# Mutating a minibinder against an Actinomycetota non-heme iron oxygenase ferredoxin subunit

Target sequence: MAWKAIADLDQLEEGDMMLVQLGEPVCIVRLYEDEVVAVHNTCTHQQQPLNEGYLQDDDTLICPAHNSRFDLRTGEPIGIPAVTPIPVYACKIEDGAIWVDMEQQLNDAAIPHKPYH

Starting binder sequence: SRERFEAYRRVFEKHGAKENLERQYDFLAAVMKSTTNEYLIRRARDTLAEMRELIGQGGKLSDEMIDVLLRADDVVYEIKSQ

Predicted structure:
């Protein structure tokens, strides 16, 4: 386990998201009712940044590049053209802070890779 | 490709074909307005016409729906890549 405090909760409003570098680019999303989720920030369709997208009231994240849609709780691609899931990481609110554990991936999604030149 | 076709089928079986069709119709219609390329506009219009027909038939999962949505994705990609 490798829990890290990444922000105070009041630095992220409900319905907003932030990009955090935790060895990987991670999108932290604050849902309503004091919930937070952490997903890899890379859309699986064309590697576009998910933190530039739109949160829906059913906890769906829309990538604005090609309209791919992901269930933020499972990482599942619920809207094409993405067809593979995004990594979901352990994320919690504790002591008024947002915590992420990058060693606890909650699903089986592949970590995106970029080739060297 | 056959792999993309089967991957789309799996998404539609699990998460709904009709909603995906309606969402991508609206998205392609919006993206079409961002280009002046007459070839891409014609391809987008032809694709939208097929999607509209399938929506009018109820938007149920079919091979025709998967094929048109793969084409819609290709058209969006080409418009956004210019």
């Amino acid at each position: 386990m490798a829990w890290k405090a990444i922000a105070d909760l009041d630095q992220l409003e409900e319905g907003d998201m932030m990009l955090v570098q935790l060895g990987e680019p991670v999108c932290i999303v604050r849902l309503y009712e004091d919930e937070v989720v952490a997903v890899h920030n890379t859309c699986t369709h064309q590697q576009q940044p998910l933190n530039e997208g739109y949160l829906q009231d059913d906890d769906t994240l829309i990538c604005p590049a090609h309209n791919s849609r992901f269930d933020l709780r499972t990482g599942e691609p619920i809207g094409i053209p993405a067809v593979t899931p995004i990594p979901v990481y352990a994320c919690k609110i504790e002591d008024g802070a947002i915590w992420v554990d990058m060693e606890q991936q909650l699903n089986d999604a592949a970590i995106p890779h970029k080739p060297y030149h | 490709s056959r792999e993309r076709f089967e991957a789309y089928r799996r998404v539609f079986e699990k998460h709904g074909a009709k909603e995906n069709l309606e969402r991508q119709y609206d998205f392609l219609a919006a993206v079409m307005k961002s280009t002046t390329n007459e070839y891409l506009i014609r391809r987008a219009r032809d694709t939208l016409a097929e999607m509209r027909e399938l929506i009018g038939q109820g938007g149920k999962l079919s091979d025709e729906m998967i094929d048109v949505l793969l084409r819609a994705d290709d058209v969006v990609y080409e418009i956004k890549s210019q």

All structures here come from modelling, and each mutation's effect on binding is predicted from them rather than measured.

## Leu70 to Met

The predicted effect of changing binder Leu70 to Met is positive. Neither side chain at this helix 4 position holds a steady contact with the target, although binder Phe27 now also rests against target Ala65. Any benefit is probably indirect. Met70 joins the parent sequence, the best design so far, on which the next mutant is built.

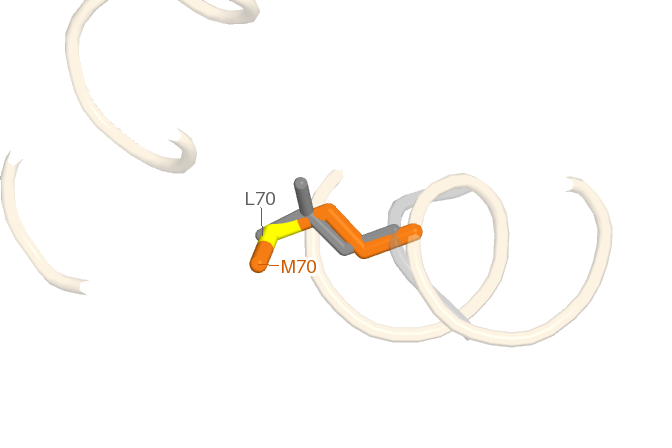
Leu70 to Met, with the old side chain gray and the new one orange; target residues, blue in other close-ups, are too distant to appear. In every panel, a dashed line is a polar contact in that particular model; the description keeps to bonds found in a majority of the models.

## Val11 to Tyr

With Val11 to Tyr in binder helix 1, the modelled interface deteriorates sharply. Valine nestles against target Ile78, Ile80 and Val83. Tyrosine keeps the last two, reaches Pro77 and hydrogen bonds to the Gly79 backbone. However, binder Ala7 loses target Val83, and binder His15 and Asn20 lose their contacts with Ile78. The large ring seems to displace its neighbours from this loop, so Val11 stays.

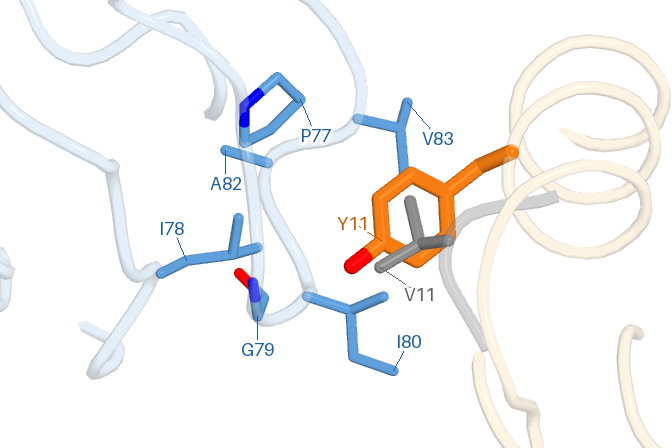
Val11 to Tyr beside target Pro77, Ile78, Gly79, Ile80 and Val83.

## Phe27 to Tyr and Lys80 to Arg

This mutant pairs Phe27 to Tyr in binder helix 2 with Lys80 to Arg in helix 4, and the predicted effect is strongly negative. Phe27 lies against target Ala65, His66 and Asn67. Tyrosine trades the Ala65 packing for hydrogen bonds to the Pro64 and Ala65 backbone. Arginine keeps lysine's hydrogen bond to the Ala65 backbone but also stops packing there. Polar bonds may be a poor substitute for that close fit, though neither mutation can be blamed alone. Both are dropped.

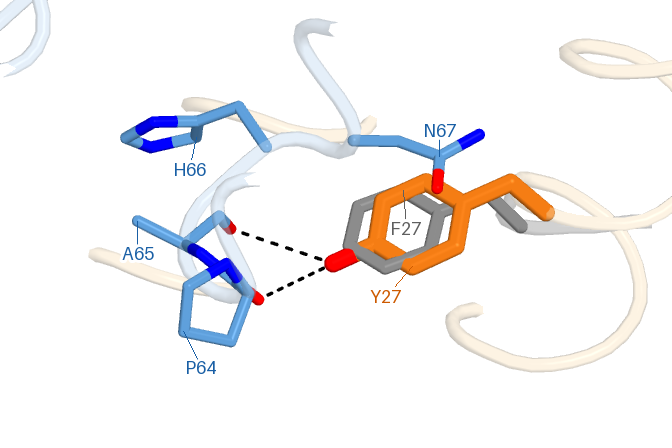
Phe27 to Tyr with target Pro64, Ala65, His66 and Asn67.

## Phe27 to Ile

Changing binder Phe27 to Ile has a strongly negative predicted effect. The mutant cannot be placed reliably on the target, so its contacts are unknown. Isoleucine is hydrophobic, but its branched shape may fail to replace a flat ring over target Ala65, His66 and Asn67. The parent sequence keeps Phe27.

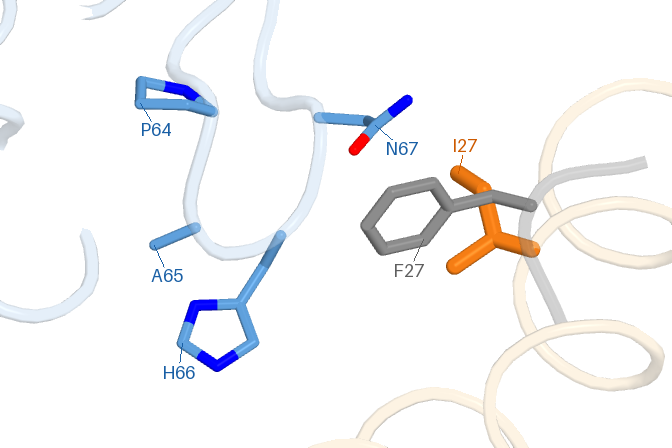
Phe27 to Ile near target Pro64, Ala65, His66 and Asn67.

## His15 to Asn and Gln24 to Glu

The modelled interface deteriorates greatly when His15 to Asn in binder helix 1 accompanies Gln24 to Glu in helix 2. Asn15 still touches target Ile78 and Glu24 still touches Ile80, but the Gln24 hydrogen bond to target Asn67 disappears. Binder Asn20 also loses its packing against Ile80 and its bonds to the Ile78 and Ile80 backbone.

Glutamate adds a charge and lacks glutamine's hydrogen bond donor, which could unsettle this network. The mutations are not tested separately, and neither is kept.

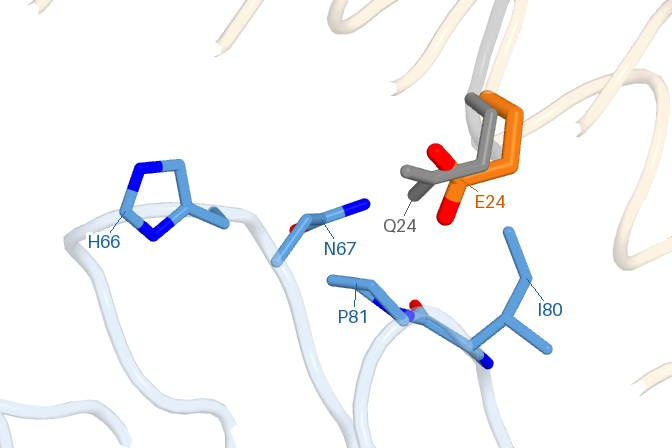
Gln24 to Glu among target His66, Asn67, Ile80 and Pro81.

## Asp67 to Asn

Binder Asp67 to Asn is roughly neutral in the prediction. This helix 4 position has no stable target contact with or without its charge. Binder Phe27 loses its contact with target Ala65, suggesting that this contact alone is not decisive. The parent sequence is unchanged.

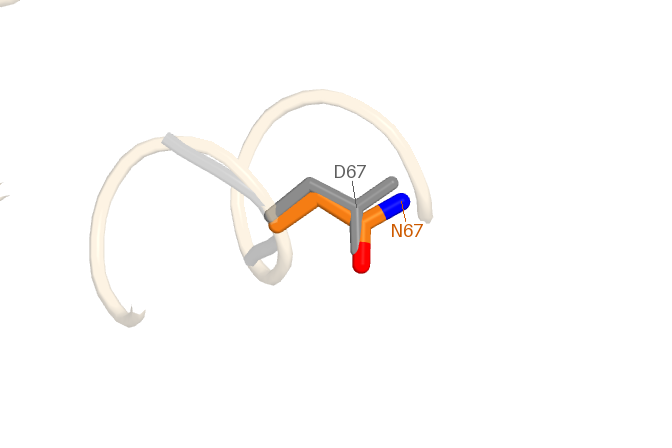
Binder Asp67 to Asn, with no target residue near enough to show.

## Leu69 to Lys

For Leu69 to Lys in binder helix 4, the predicted effect is strongly negative. Leucine only grazes target Ile80, and the lysine mutant yields no trustworthy bound arrangement. A charge may be unwelcome beside that hydrophobic residue, or may disturb the binder's own packing. Leu69 remains.

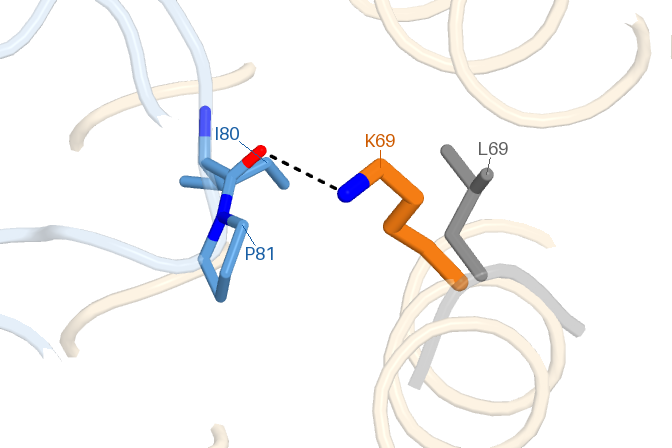
Leu69 to Lys near target Ile80 and Pro81.

## Tyr39 to Glu

Mutating Tyr39 to Glu in binder helix 3 improves the modelled interface. Neither residue consistently touches the target, so contacts do not explain the gain. Glu39 enters the parent sequence alongside Met70.

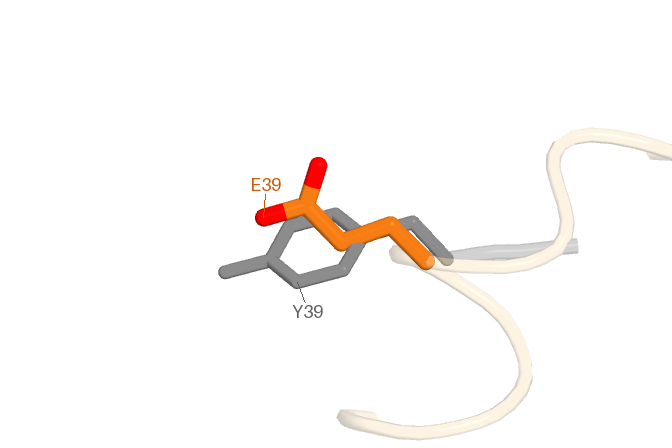
Tyr39 to Glu, with no target residue within drawing distance.

## Ala7 to Gly

Ala7 to Gly in binder helix 1 leaves the prediction about level. Alanine's methyl group rests on target Val83, which glycine hardly reaches. Binder Asp73 gains a hydrogen bond to target His45, while binder Lys14, Leu69 and Tyr77 lose their respective contacts with target Glu76, Ile80 and His66. These shifts may offset each other, and the mutant is set aside.

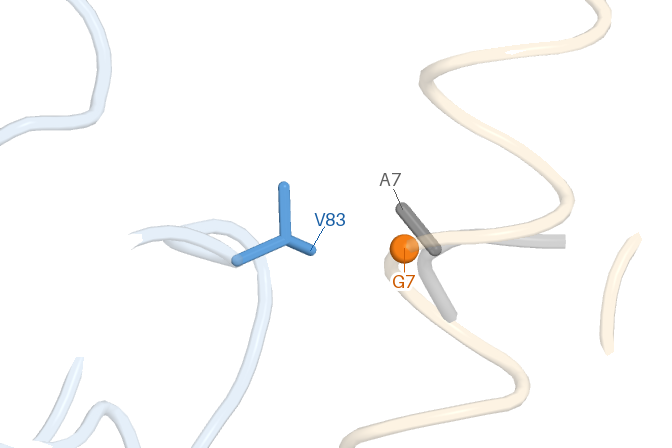
Ala7 to Gly opposite target Val83.

## Ala7 to Gly and Phe12 to Leu

When Ala7 to Gly comes with Phe12 to Leu, also in binder helix 1, the modelled interface improves. Gly7 again only brushes target Val83, and Leu12 packs against Ile80 as phenylalanine does. Binder Val11 now also reaches target Pro77 and Gly79. Binder Asp73 again bonds to His45, and Tyr77 again loses His66.

Since Gly7 alone is neutral, the gain points to Leu12, by itself or together with glycine. Smaller side chains may let the helix settle closer to the target loop. Both mutations are carried forward.

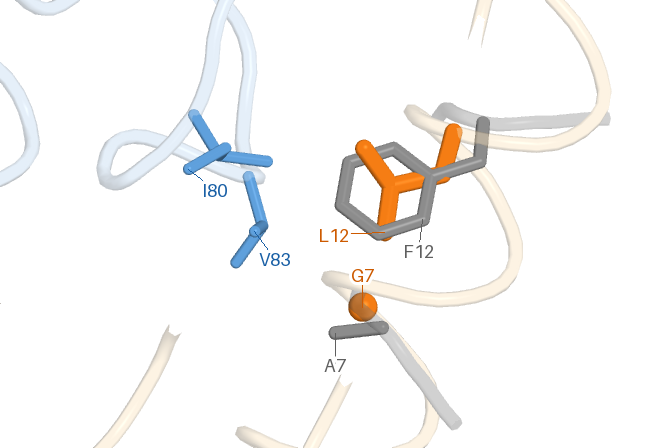
Phe12 to Leu and Ala7 to Gly with target Ile80 and Val83.

## Phe27 to Val

The predicted effect of binder Phe27 to Val is negative. Of the ring's target partners, Ala65, His66 and Asn67, valine retains only Asn67. Binder Gln24 moves its hydrogen bond from Asn67 to the target Ile80 backbone, and binder Lys80 shifts its packing from Ala65 to His66. Valine appears too small to cover this patch and is not adopted.

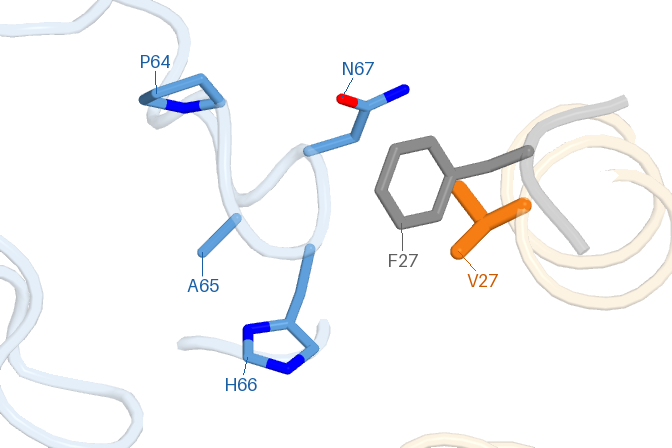
Phe27 to Val facing target Pro64, Ala65, His66 and Asn67.

## Tyr77 to Asn

Tyr77 to Asn in binder helix 4 makes little predicted difference. Tyrosine leans on target Gln46, whereas asparagine hydrogen bonds to Gln46 and His66. These polar target residues seem to accept either kind of interaction. Tyr77 stays in the parent sequence.

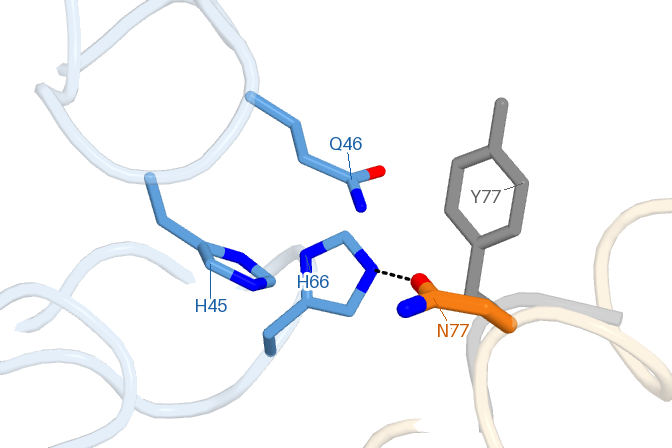
Tyr77 to Asn beside target His45, Gln46 and His66.

## Asp73 to Tyr

The modelled interface deteriorates with Asp73 to Tyr in binder helix 4. Aspartate hydrogen bonds to target His45 and touches Pro81. Tyrosine spreads over His45, His66 and Pro81 and bonds to Gln46, while binder Glu19 gains a salt bridge to target Arg69.

Against that, the His45 hydrogen bond goes, binder Val11 and Asn20 lose packing with target Gly79 and Ile80 respectively, and Gln24 trades its Asn67 bond for one to the Ile80 backbone. The bulky ring probably gains its contacts at the expense of the central fit, so Asp73 is retained.

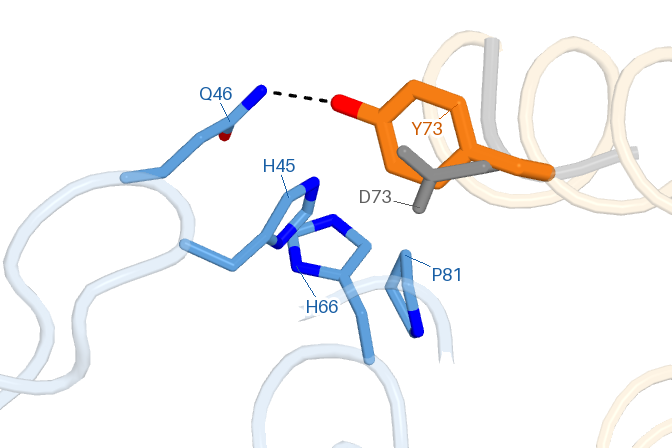
Asp73 to Tyr among target His45, Gln46, His66 and Pro81.

## Lys14 to Gln

Changing Lys14 to Gln in binder helix 1 has essentially no predicted effect. Lysine forms a salt bridge with target Glu76, and glutamine finds no lasting partner. The bridge apparently contributes little, as is common when water competes for the charges. The parent sequence keeps Lys14.

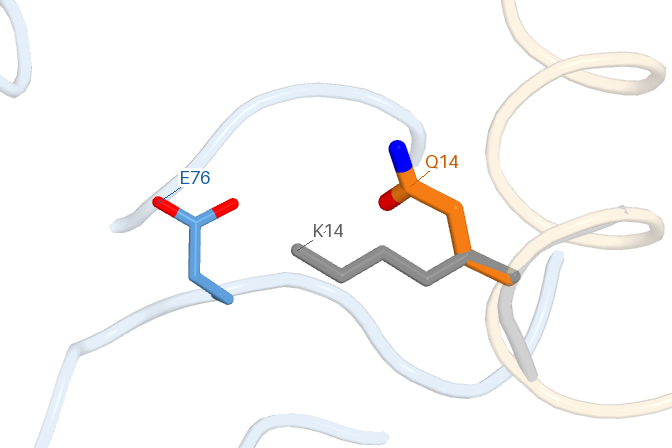
Lys14 to Gln near target Glu76.

## Phe27 to Asn

Binder Phe27 to Asn comes out negative in the prediction. A hydrogen bond to target Asn67 replaces the ring's packing across Ala65, His66 and Asn67. Binder Gln24 again switches from Asn67 to the Ile80 backbone, and Lys80 stops packing against Ala65, although Asp73 adds packing against target His45. A small polar group seems unable to make up for the lost surface, and Phe27 stays.

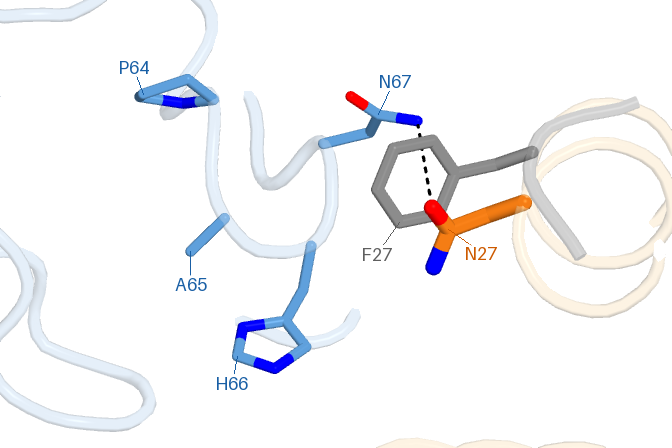
Phe27 to Asn alongside target Pro64, Ala65, His66 and Asn67.

## Tyr77 to Leu

With binder Tyr77 to Leu, the modelled interface holds about even. Leucine touches target His45 and His66 as well as tyrosine's partner Gln46, while binder Lys80 packs against His66 instead of Ala65. Together with the asparagine mutant, this suggests a tolerant position where extra contacts add little. The mutation is not carried forward.

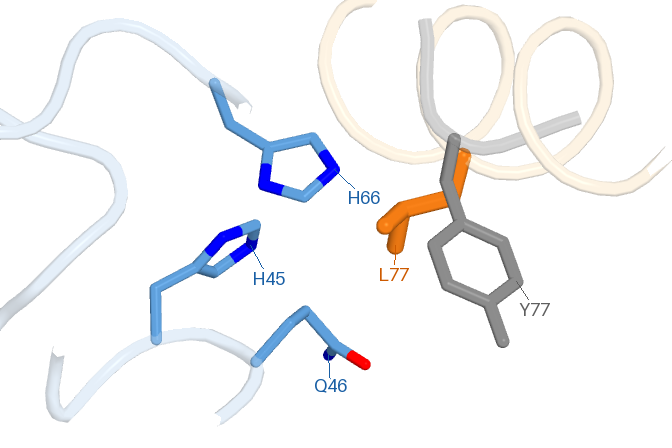
Tyr77 to Leu with target His45, Gln46 and His66.

## Phe27 to Leu

On changing binder Phe27 to Leu, the modelled interface deteriorates. Leucine keeps target His66 but misses Ala65 and Asn67. Binder Gln24 loses its bond to Asn67, and Lys80 again moves its packing from Ala65 to His66. Hydrophobicity alone appears insufficient without the ring's breadth, so the parent sequence stands.

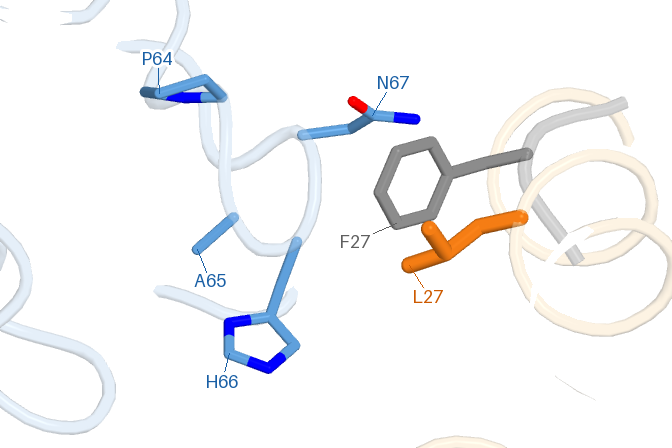
Phe27 to Leu beside target Pro64, Ala65, His66 and Asn67.

## His15 to Tyr

The predicted effect of binder His15 to Tyr is close to neutral. Tyrosine preserves histidine's contact with target Ile78 and adds Pro77, but binder Val11 loses Gly79. This looks like an even exchange, and His15 is kept.

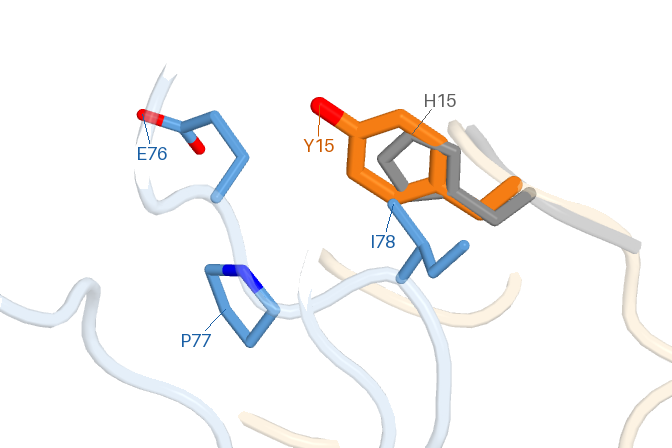
His15 to Tyr near target Glu76, Pro77 and Ile78.

## The final design and what this target favors

The best design is the one reached with Ala7 to Gly and Phe12 to Leu, which also carries Leu70 to Met and Tyr39 to Glu. Its interface is modelled with confidence and is predicted to be far better than the starting one.

Final binder sequence: SRERFEGYRRVLEKHGAKENLERQYDFLAAVMKSTTNEELIRRARDTLAEMRELIGQGGKLSDEMIDVLMRADDVVYEIKSQ

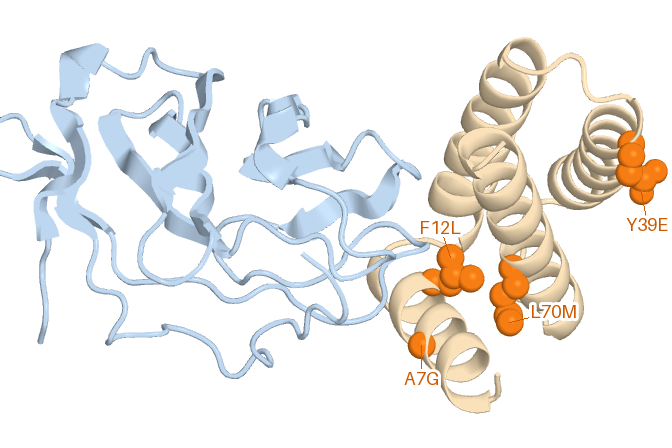
The final complex, with the target pale blue, the binder pale orange and the side chains that differ from the start as orange spheres.

The predictions favor a close hydrophobic fit around the target loop from Pro77 to Val83. Binder Tyr8, Val11, Leu12 and Leu69 converge on target Ile80. Position 11 does better with compact valine than tyrosine, position 12 with leucine than phenylalanine (at least alongside Gly7), and position 69 with leucine than lysine.

Over target Ala65, His66 and Asn67, the favored residue is Phe27. Ile, Val, Leu and Asn all fare worse, as does Tyr when paired with Arg80.

The preferred models also keep a polar network. The neutral amide of binder Asn20 bonds to the target Ile80 backbone, and that of Gln24 to Asn67 and the His66 backbone. Binder Asp73 bonds to target His45, and Lys80 to the Ala65 backbone.

Binder positions 14 and 77 tolerate the substitutions tried, position 15 accepts tyrosine, and positions 39 and 70 offer predicted gains without steady target contact. The predictions argue against losing the Phe27 ring, adding bulk at 11 or 73 and, more tentatively, placing a charge beside target Ile80.